# Side-chain swaps in a nanobody against a bacterial DNA methyltransferase domain protein

The target is a bacterial protein annotated as a 6-O-methylguanine DNA methyltransferase DNA-binding domain. The site spans an exposed face of its first helix, part of a second helix, and nearby loops, including both ends of the chain.

Target sequence: MRMPENFDAEVYAVVAEIPAGRVVSYKQIARLVGMPDHARRVGRALAEAPAGLPCHRVVNSAGRTVPGWTRQRELLEAEGVRFKTNGCADLARCGWMEIR

Starting nanobody (VHH, 125 residues): EVQLVESGGGLVQAGGSLRLFCAASGFPRGPKFMAWLRQAPGKRREWVAYIILDTPTYYADSVRDRFTISRDNAKNTVSLQMNSLKPEDTAIYFCAASRITADSDGNSLRLKRHWGQGTQVTVSS

Modelled complex:
Amino acid sequence: MRMPENFDAEVYAVVAEIPAGRVVSYKQIARLVGMPDHARRVGRALAEAPAGLPCHRVVNSAGRTVPGWTRQRELLEAEGVRFKTNGCADLARCGWMEIR
Amino acid sequence: EVQLVESGGGLVQAGGSLRLFCAASGFPRGPKFMAWLRQAPGKRREWVAYIILDTPTYYADSVRDRFTISRDNAKNTVSLQMNSLKPEDTAIYFCAASRITADSDGNSLRLKRHWGQGTQVTVSS
């Protein structure tokens, strides 16, 4: 018996698991839901995400936060995420290690 | 081992109420995403409701304002309060939860969904 496909719900389920102090990329989420070429679709799902989901923990593959969302960096820094001098989150130090 | 066990199904007259329960075990720190789905005879399985963390996030249009999903994080349970039941709500109701775990090849991680056996709800007209 198979569960109906719902890409957005799967994205939200992954994001809900991201620990405080860690970050993941859109590409990593796409891989985790079995759609590795669909990172843009992950971004669209997160734009519609429910309140309370830790979407601030999602960055691009370079560690870049969402343009124009200045509070994202503040939320991440409050959780202990380190940022590099180029303004990107330090994925090497703060990436979610279990999903590499 | 992950296990999901549904309970609370039964026969109820139209207009009545029923409360389903799902107990989850085998999730470190408890599952973050929990859901109810249902499958009526001859129909595809459909999402009924899901809750992410402490926030009810989705209800199918056919159940909105009649059903309420909630969770008890201390017991790792989710429940579905079903009010104003209609004959079209007759279905097997399944609890689901998701966990990131190793894929079948052992080398990669994937989101895995887990299901219970289901509990029958029958609404007589």

Every structure and outcome described here comes from computation, and none from measurement. Numbering is sequential along each chain and follows no antibody scheme. Each mutant is made from the best design so far, called the template, and all swaps are in the binder.

## I52→W, L53→V, L109→V, R110→S

In CDR2, I52 touches target Y12 and L53 touches target A16. In CDR3, L109 meets target E98 and I99, and R110 meets target L32 and G34. The predicted effect on binding, relative to the template, is a large reduction. The mutant has no reliable placement, so no single swap can be blamed, and all are dropped.

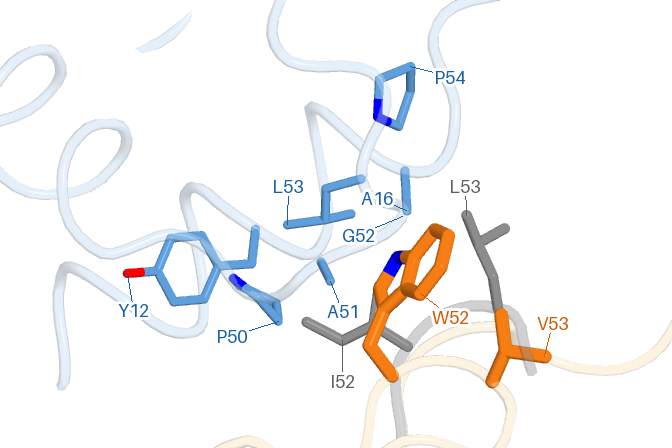
I52→W and L53→V near target Y12 and A16, with old side chains gray, new ones orange and target residues blue. The close-ups each come from a single predicted structure, whose polar contacts are dashed; the text follows the consensus of the predictions, so the two can differ.

## A102→R

A102 in CDR3 has no consistent partner on the target. The swap leaves predicted binding about where it was. The arginine reaches target M97, while binder L109 trades target E98 and I99 for W96, and binder L37 loses target M3. Gains and losses may cancel, and the template keeps alanine.

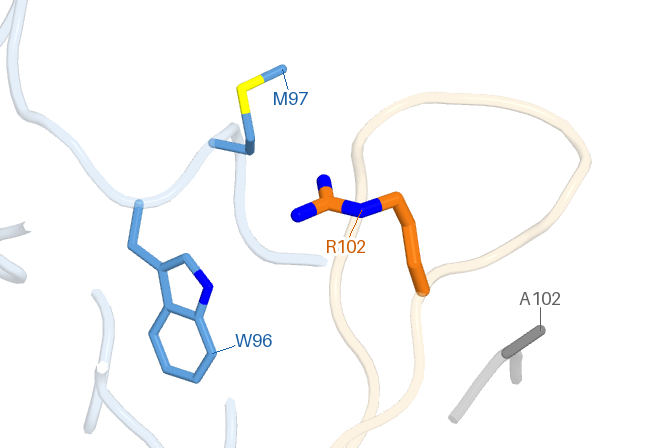
A102→R beside target W96 and M97, with the old binder overlaid on the new pose.

## K32→Y, F33→L, I100→Y, R110→F

In CDR1, K32 lies against target A16 and E17, and F33 against target A9 and A13. In CDR3, I100 contacts target E17, L32 and W96, and R110 contacts target L32 and G34. The predicted consequence is greatly weakened binding. No dependable complex emerges to show why, and the template stands.

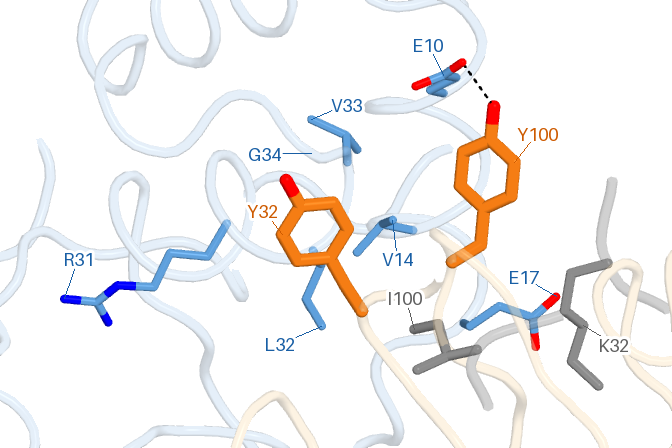
I100→Y and K32→Y with target V14, E17 and L32.

## T57→I, I100→A, L109→Q, L111→I

T57 in CDR2 touches target P50, while I100 and L109 reach the target's C-terminal loop. L111 in CDR3 rests on target E10, A13 and V14 and shares a backbone hydrogen bond with target L32. This mutant is predicted to be a far poorer binder than the template and is discarded. Its position is uncertain, though the loss of nonpolar surface from CDR3 is a plausible cause.

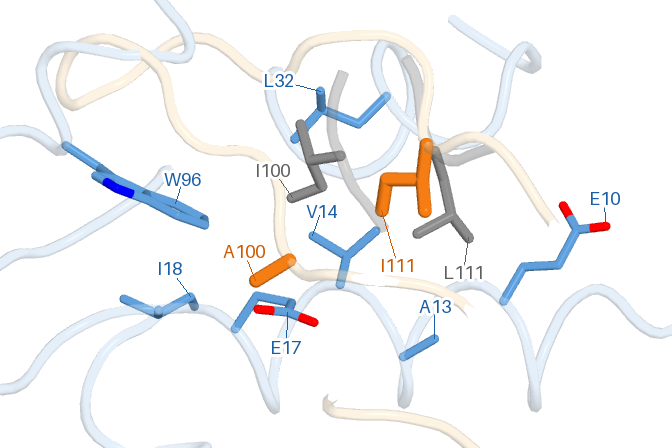
L111→I and I100→A overlaid on the earlier pose, near target A13, V14 and W96.

## K32→W

Binder K32 contacts target A16 and E17. The modelled complex holds together about as tightly as the template's. Tryptophan touches the same two residues, suggesting that this contact does not require a positive charge. Lysine is retained.

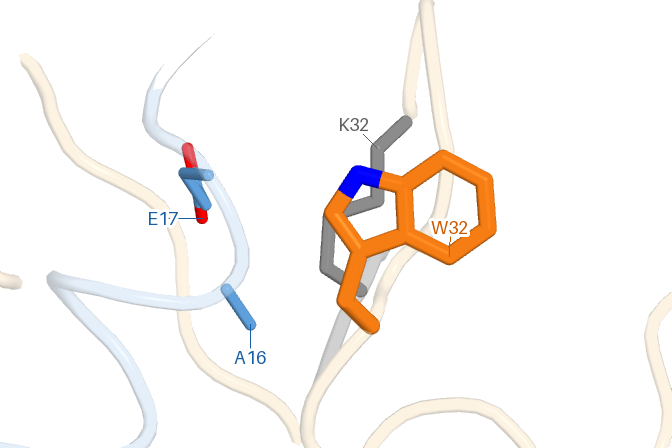
K32→W against target A16 and E17.

## A96→V, S98→E, I100→V, R113→D

Within CDR3, A96 grazes target M3, S98 grazes target A13 and E17, and I100 contacts target E17, L32 and W96. R113 touches target M3 and forms a salt bridge with target E10. What these swaps do to predicted binding is reduce it sharply. No clear pose results, but the two new carboxylates could be repelled by target E10 and E17. The template is unchanged.

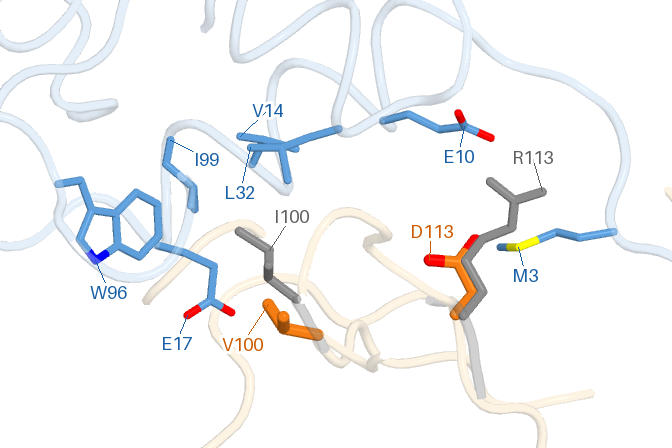
I100→V and R113→D overlaid on the earlier pose, near target M3, E10 and E17.

## I52→L, I100→N, L109→H, R110→K

Binder I52 meets target Y12, and the three CDR3 residues cover a patch that includes target L32, W96 and I99. The set severely impairs predicted binding and is not kept. The mutant cannot be placed with confidence; polar replacements at binder positions 100 and 109 may suit that largely nonpolar patch poorly.

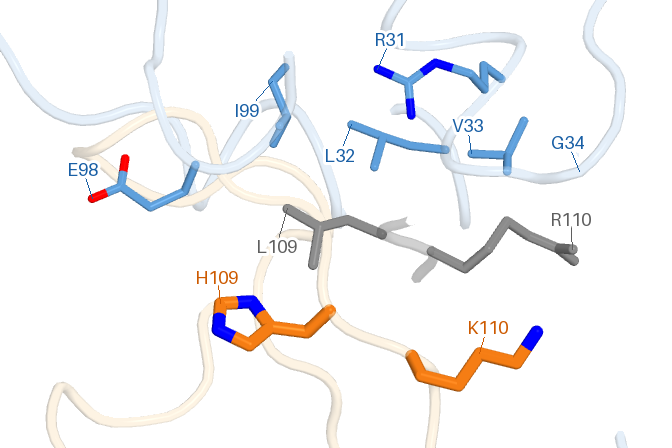
R110→K and L109→H overlaid on the earlier pose, near target L32, G34, E98 and I99.

## Y50→W, I52→F, S98→L, L111→V

In CDR2, Y50 and I52 contact target A9 and Y12, respectively. S98 skims target A13 and E17, while L111 sits on target E10, A13 and V14. The computed consequence is much weaker binding, so the template stays. Without a trustworthy pose, the result says little about any individual swap.

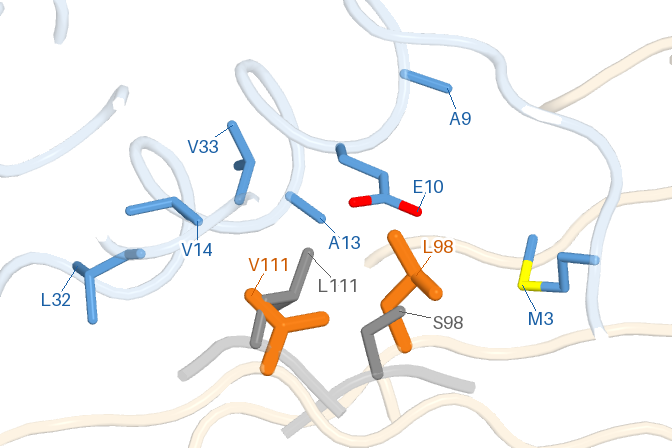
L111→V and S98→L with target M3, E10, A13 and V14.

## S98→L

Binder S98, in only marginal contact with target A13 and E17, now changes alone. The mutant is predicted to be a far better binder and becomes the template.

Leucine settles against target M3, E10 and A13, probably burying nonpolar surface that serine is too short to cover. Elsewhere, binder K32 gains a hydrogen bond to the backbone of target A16, I100 reaches target V14, and L109 trades target E98 for W96. Binder L53 and R110 loosen from target A16 and L32. Because the preceding mutant also carries this leucine, its loss likely stems from the accompanying swaps or their combination with it.

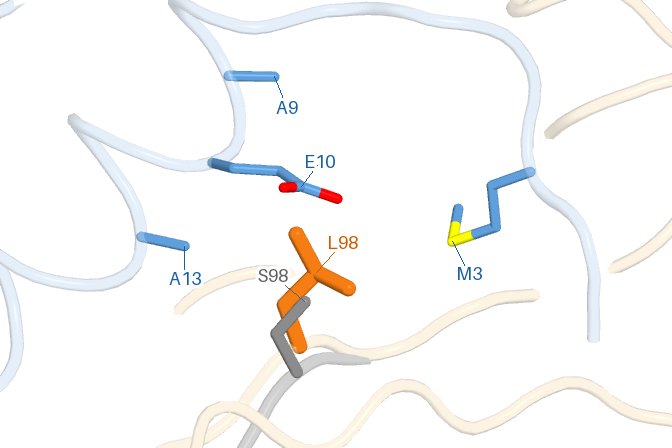
S98→L among target M3, A9, E10 and A13.

## D54→N

D54 in CDR2 makes no lasting contact with the target. The mutant is expected to bind about as tightly as the template. Asparagine also finds no partner, which probably explains why removing the charge matters little. Aspartate stays.

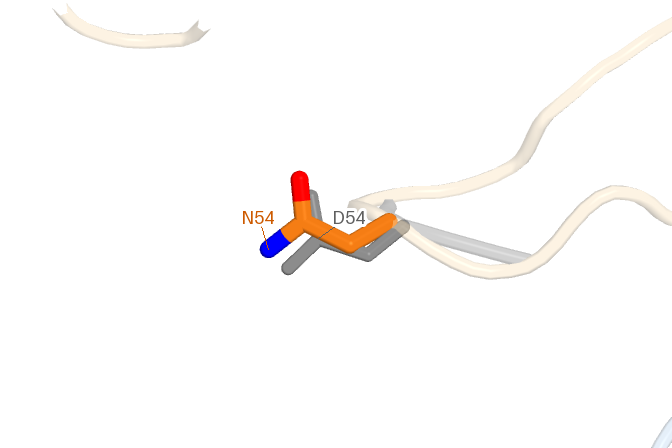
D54→N, with no target residue near enough to draw.

## P56→A

P56 in CDR2 has no regular target contact. What the swap does to predicted binding is essentially nothing. Alanine takes over the contact with target P50 from binder T57, apparently an even exchange, and binder K32 loses its hydrogen bond to target A16. The template is unchanged.

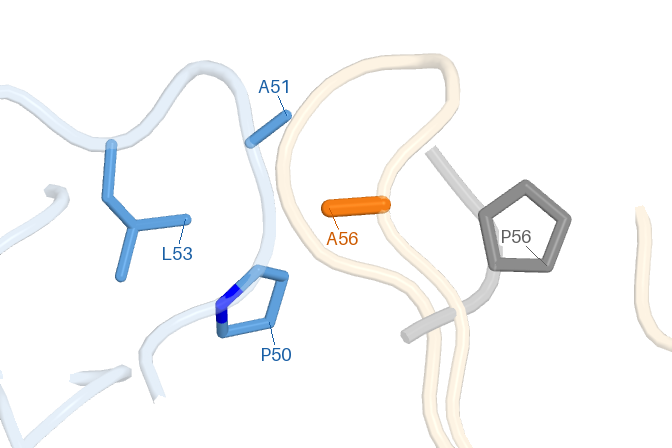
P56→A near target P50, A51 and L53, with the old binder overlaid on the new pose.

## K32→P

In the template, K32 touches target A16 and E17 and hydrogen-bonds to the A16 backbone. This swap impairs predicted binding and is dropped. Proline keeps both contacts but loses the hydrogen bond. Since P56→A loses that bond at no evident cost, proline's restriction of the CDR1 backbone may be the better explanation.

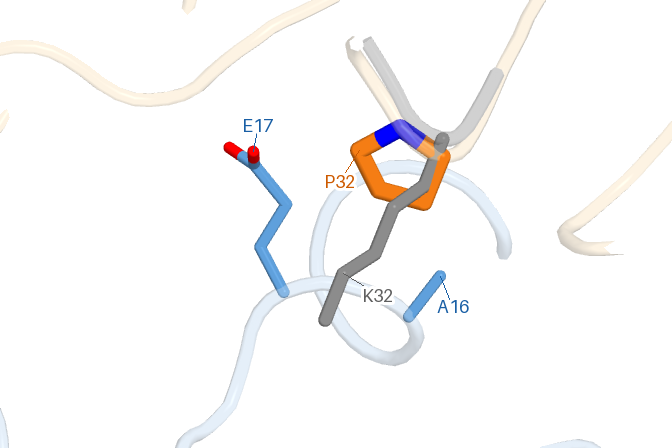
K32→P beside target A16 and E17.

## L98→K, D105→E, G106→L, S108→I

Binder L98 sits against target M3, E10 and A13. Further along CDR3, D105 and G106 brush target R100 and M97, respectively, and S108 leans on target R100. The predicted consequence is greatly weakened binding, and the template stands.

Lysine keeps leucine's partners and adds a salt bridge to target E10. Binder E105 and L106 find no stable contact, I108 only grazes target M97, and K32 loses its hydrogen bond. Burying a charge may cost more than the salt bridge returns, but the other swaps could also be responsible.

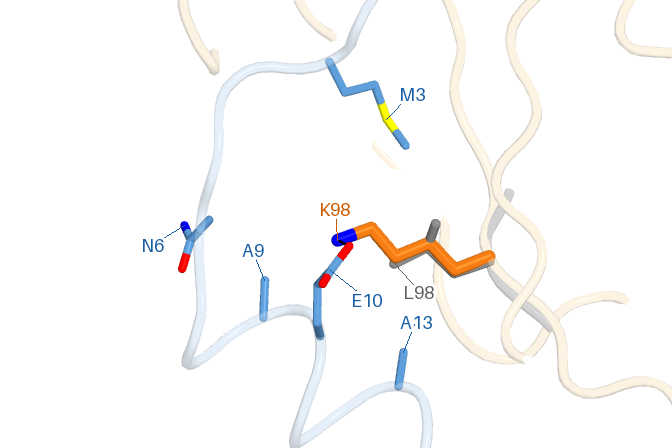
L98→K among target M3, E10 and A13.

## P56→A, I100→V, S108→H, R110→K

Binder P56 has no consistent partner, while I100 contacts target V14, E17, L32 and W96. S108 rests on target R100, and R110 lightly touches target L32. The mutant is predicted to be a better binder, and all four swaps enter the template.

Valine keeps target V14, E17 and W96, gives up target L32, and forms a hydrogen bond from its backbone to target E17. Binder A56 displaces T57 at target P50, while H108 and K110 merely brush target M97 and L32. The new hydrogen bond may contribute, but no swap can be credited: only P56→A has been tested alone, with a neutral result.

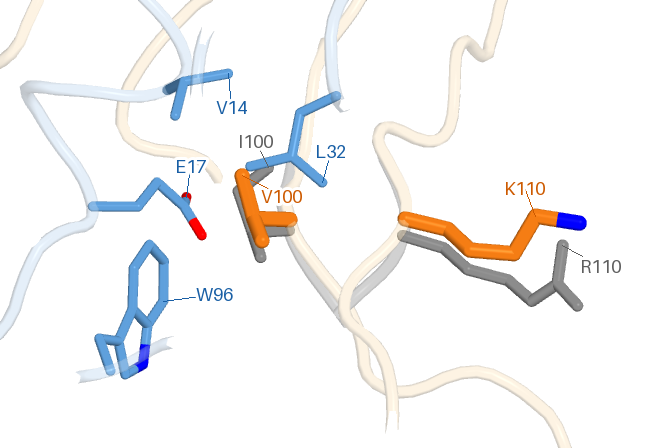
I100→V and R110→K with target V14, E17, L32 and W96.

## L98→T

Binder L98 contacts target M3, E10 and A13. The modelled complex holds together less tightly than the template's, so leucine stays. Threonine makes only glancing contact with target M3, A13 and E17, although binder L53 regains target A16. Like serine, threonine seems too short and polar to fill this space.

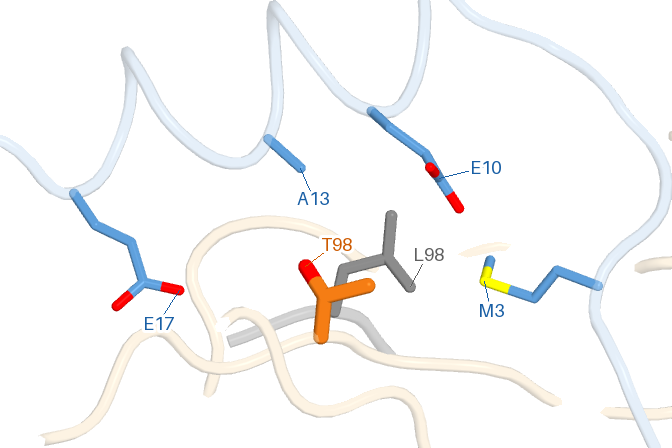
L98→T near target M3, E10, A13 and E17.

## R29→H, I52→F, L98→R, L111→D

R29 in CDR1 grazes target E17, and I52 contacts target Y12 and L53. L98 lies on target M3, E10 and A13, and L111 on target E10, V14 and V33. The predicted effect on binding is a steep reduction, and the swaps are discarded. No reliable pose is available, but replacing two interface leucines with charged residues is a likely contributor.

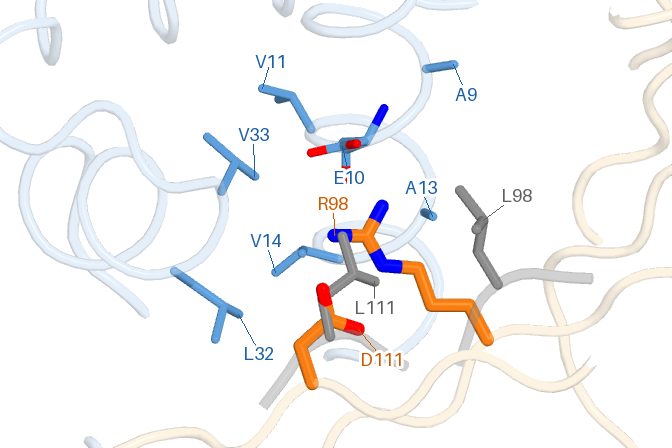
L98→R and L111→D with target E10, A13, V14 and V33.

## F33→R, I52→Q, R99→E, L109→N

Binder F33 covers target A9 and A13, and I52 meets target Y12 and L53. In CDR3, R99 skims target E17, and L109 lies along target W96, M97 and I99. The set strongly impairs predicted binding and is not kept.

The binder shifts position. Its R33 forms a salt bridge with target E17, and Q52 hydrogen-bonds to the backbone of target A16, while E99 and N109 only graze target E17 and L32. Framework R45 gains a salt bridge with target E5, but binder K32, W47 and Y50 lose target A16, N6 and A9, respectively. The added polar pairs apparently do not compensate for lost nonpolar contact.

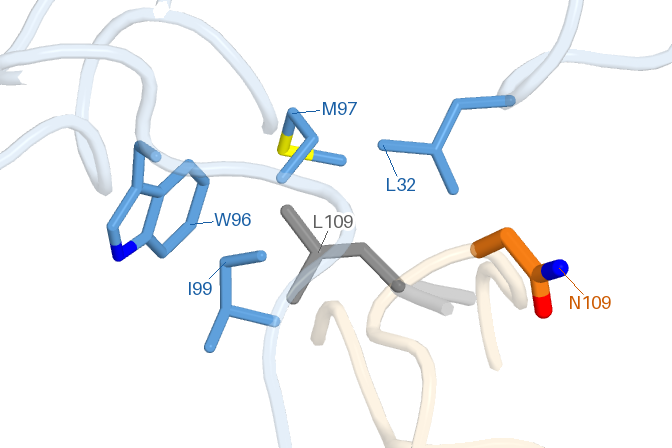
L109→N near target L32, W96, M97 and I99.

## The design with P56→A, S98→L, I100→V, S108→H and R110→K

The best design overall carries these five swaps. It is predicted to bind far better than the starting nanobody, and its interface is modelled with confidence.

Final sequence: EVQLVESGGGLVQAGGSLRLFCAASGFPRGPKFMAWLRQAPGKRREWVAYIILDTATYYADSVRDRFTISRDNAKNTVSLQMNSLKPEDTAIYFCAALRVTADSDGNHLKLKRHWGQGTQVTVSS

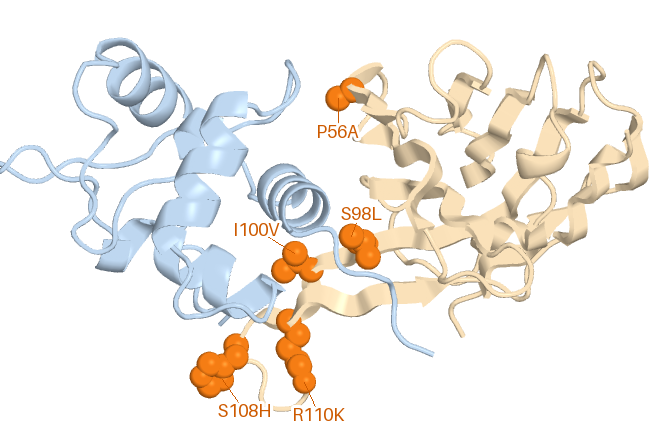
The final complex, with the target pale blue, the binder pale orange and side chains that differ from the start as orange spheres.

## What the target wants from a binder

The predictions favor nonpolar coverage of the target's first helix and its surroundings. The clearest evidence is at binder position 98, where leucine spans target M3, E10 and A13 and outperforms serine and threonine. Aliphatic residues also appear suited to binder positions 100 and 111 near target V14, 109 along the target's C-terminal loop, and 52 beside target Y12, as do aromatic F33 and Y50 over target A9. These preferences are less certain because they rest on combined swaps.

Framework L37, R45 and W47, together with W115, cover the target's N-terminal loop, though none is varied here. Polar contacts supplement this surface: binder R113 pairs with target E10, the V100 backbone bonds to target E17, and W47 bonds to the backbone of target P4. Binder positions 54, 56 and 102 tolerate the swaps tried, and position 32 accepts lysine or tryptophan.

The predictions disfavor proline at binder position 32, short polar residues at 98, and sets of swaps that put charged or polar groups at the nonpolar contacts, even when new salt bridges form.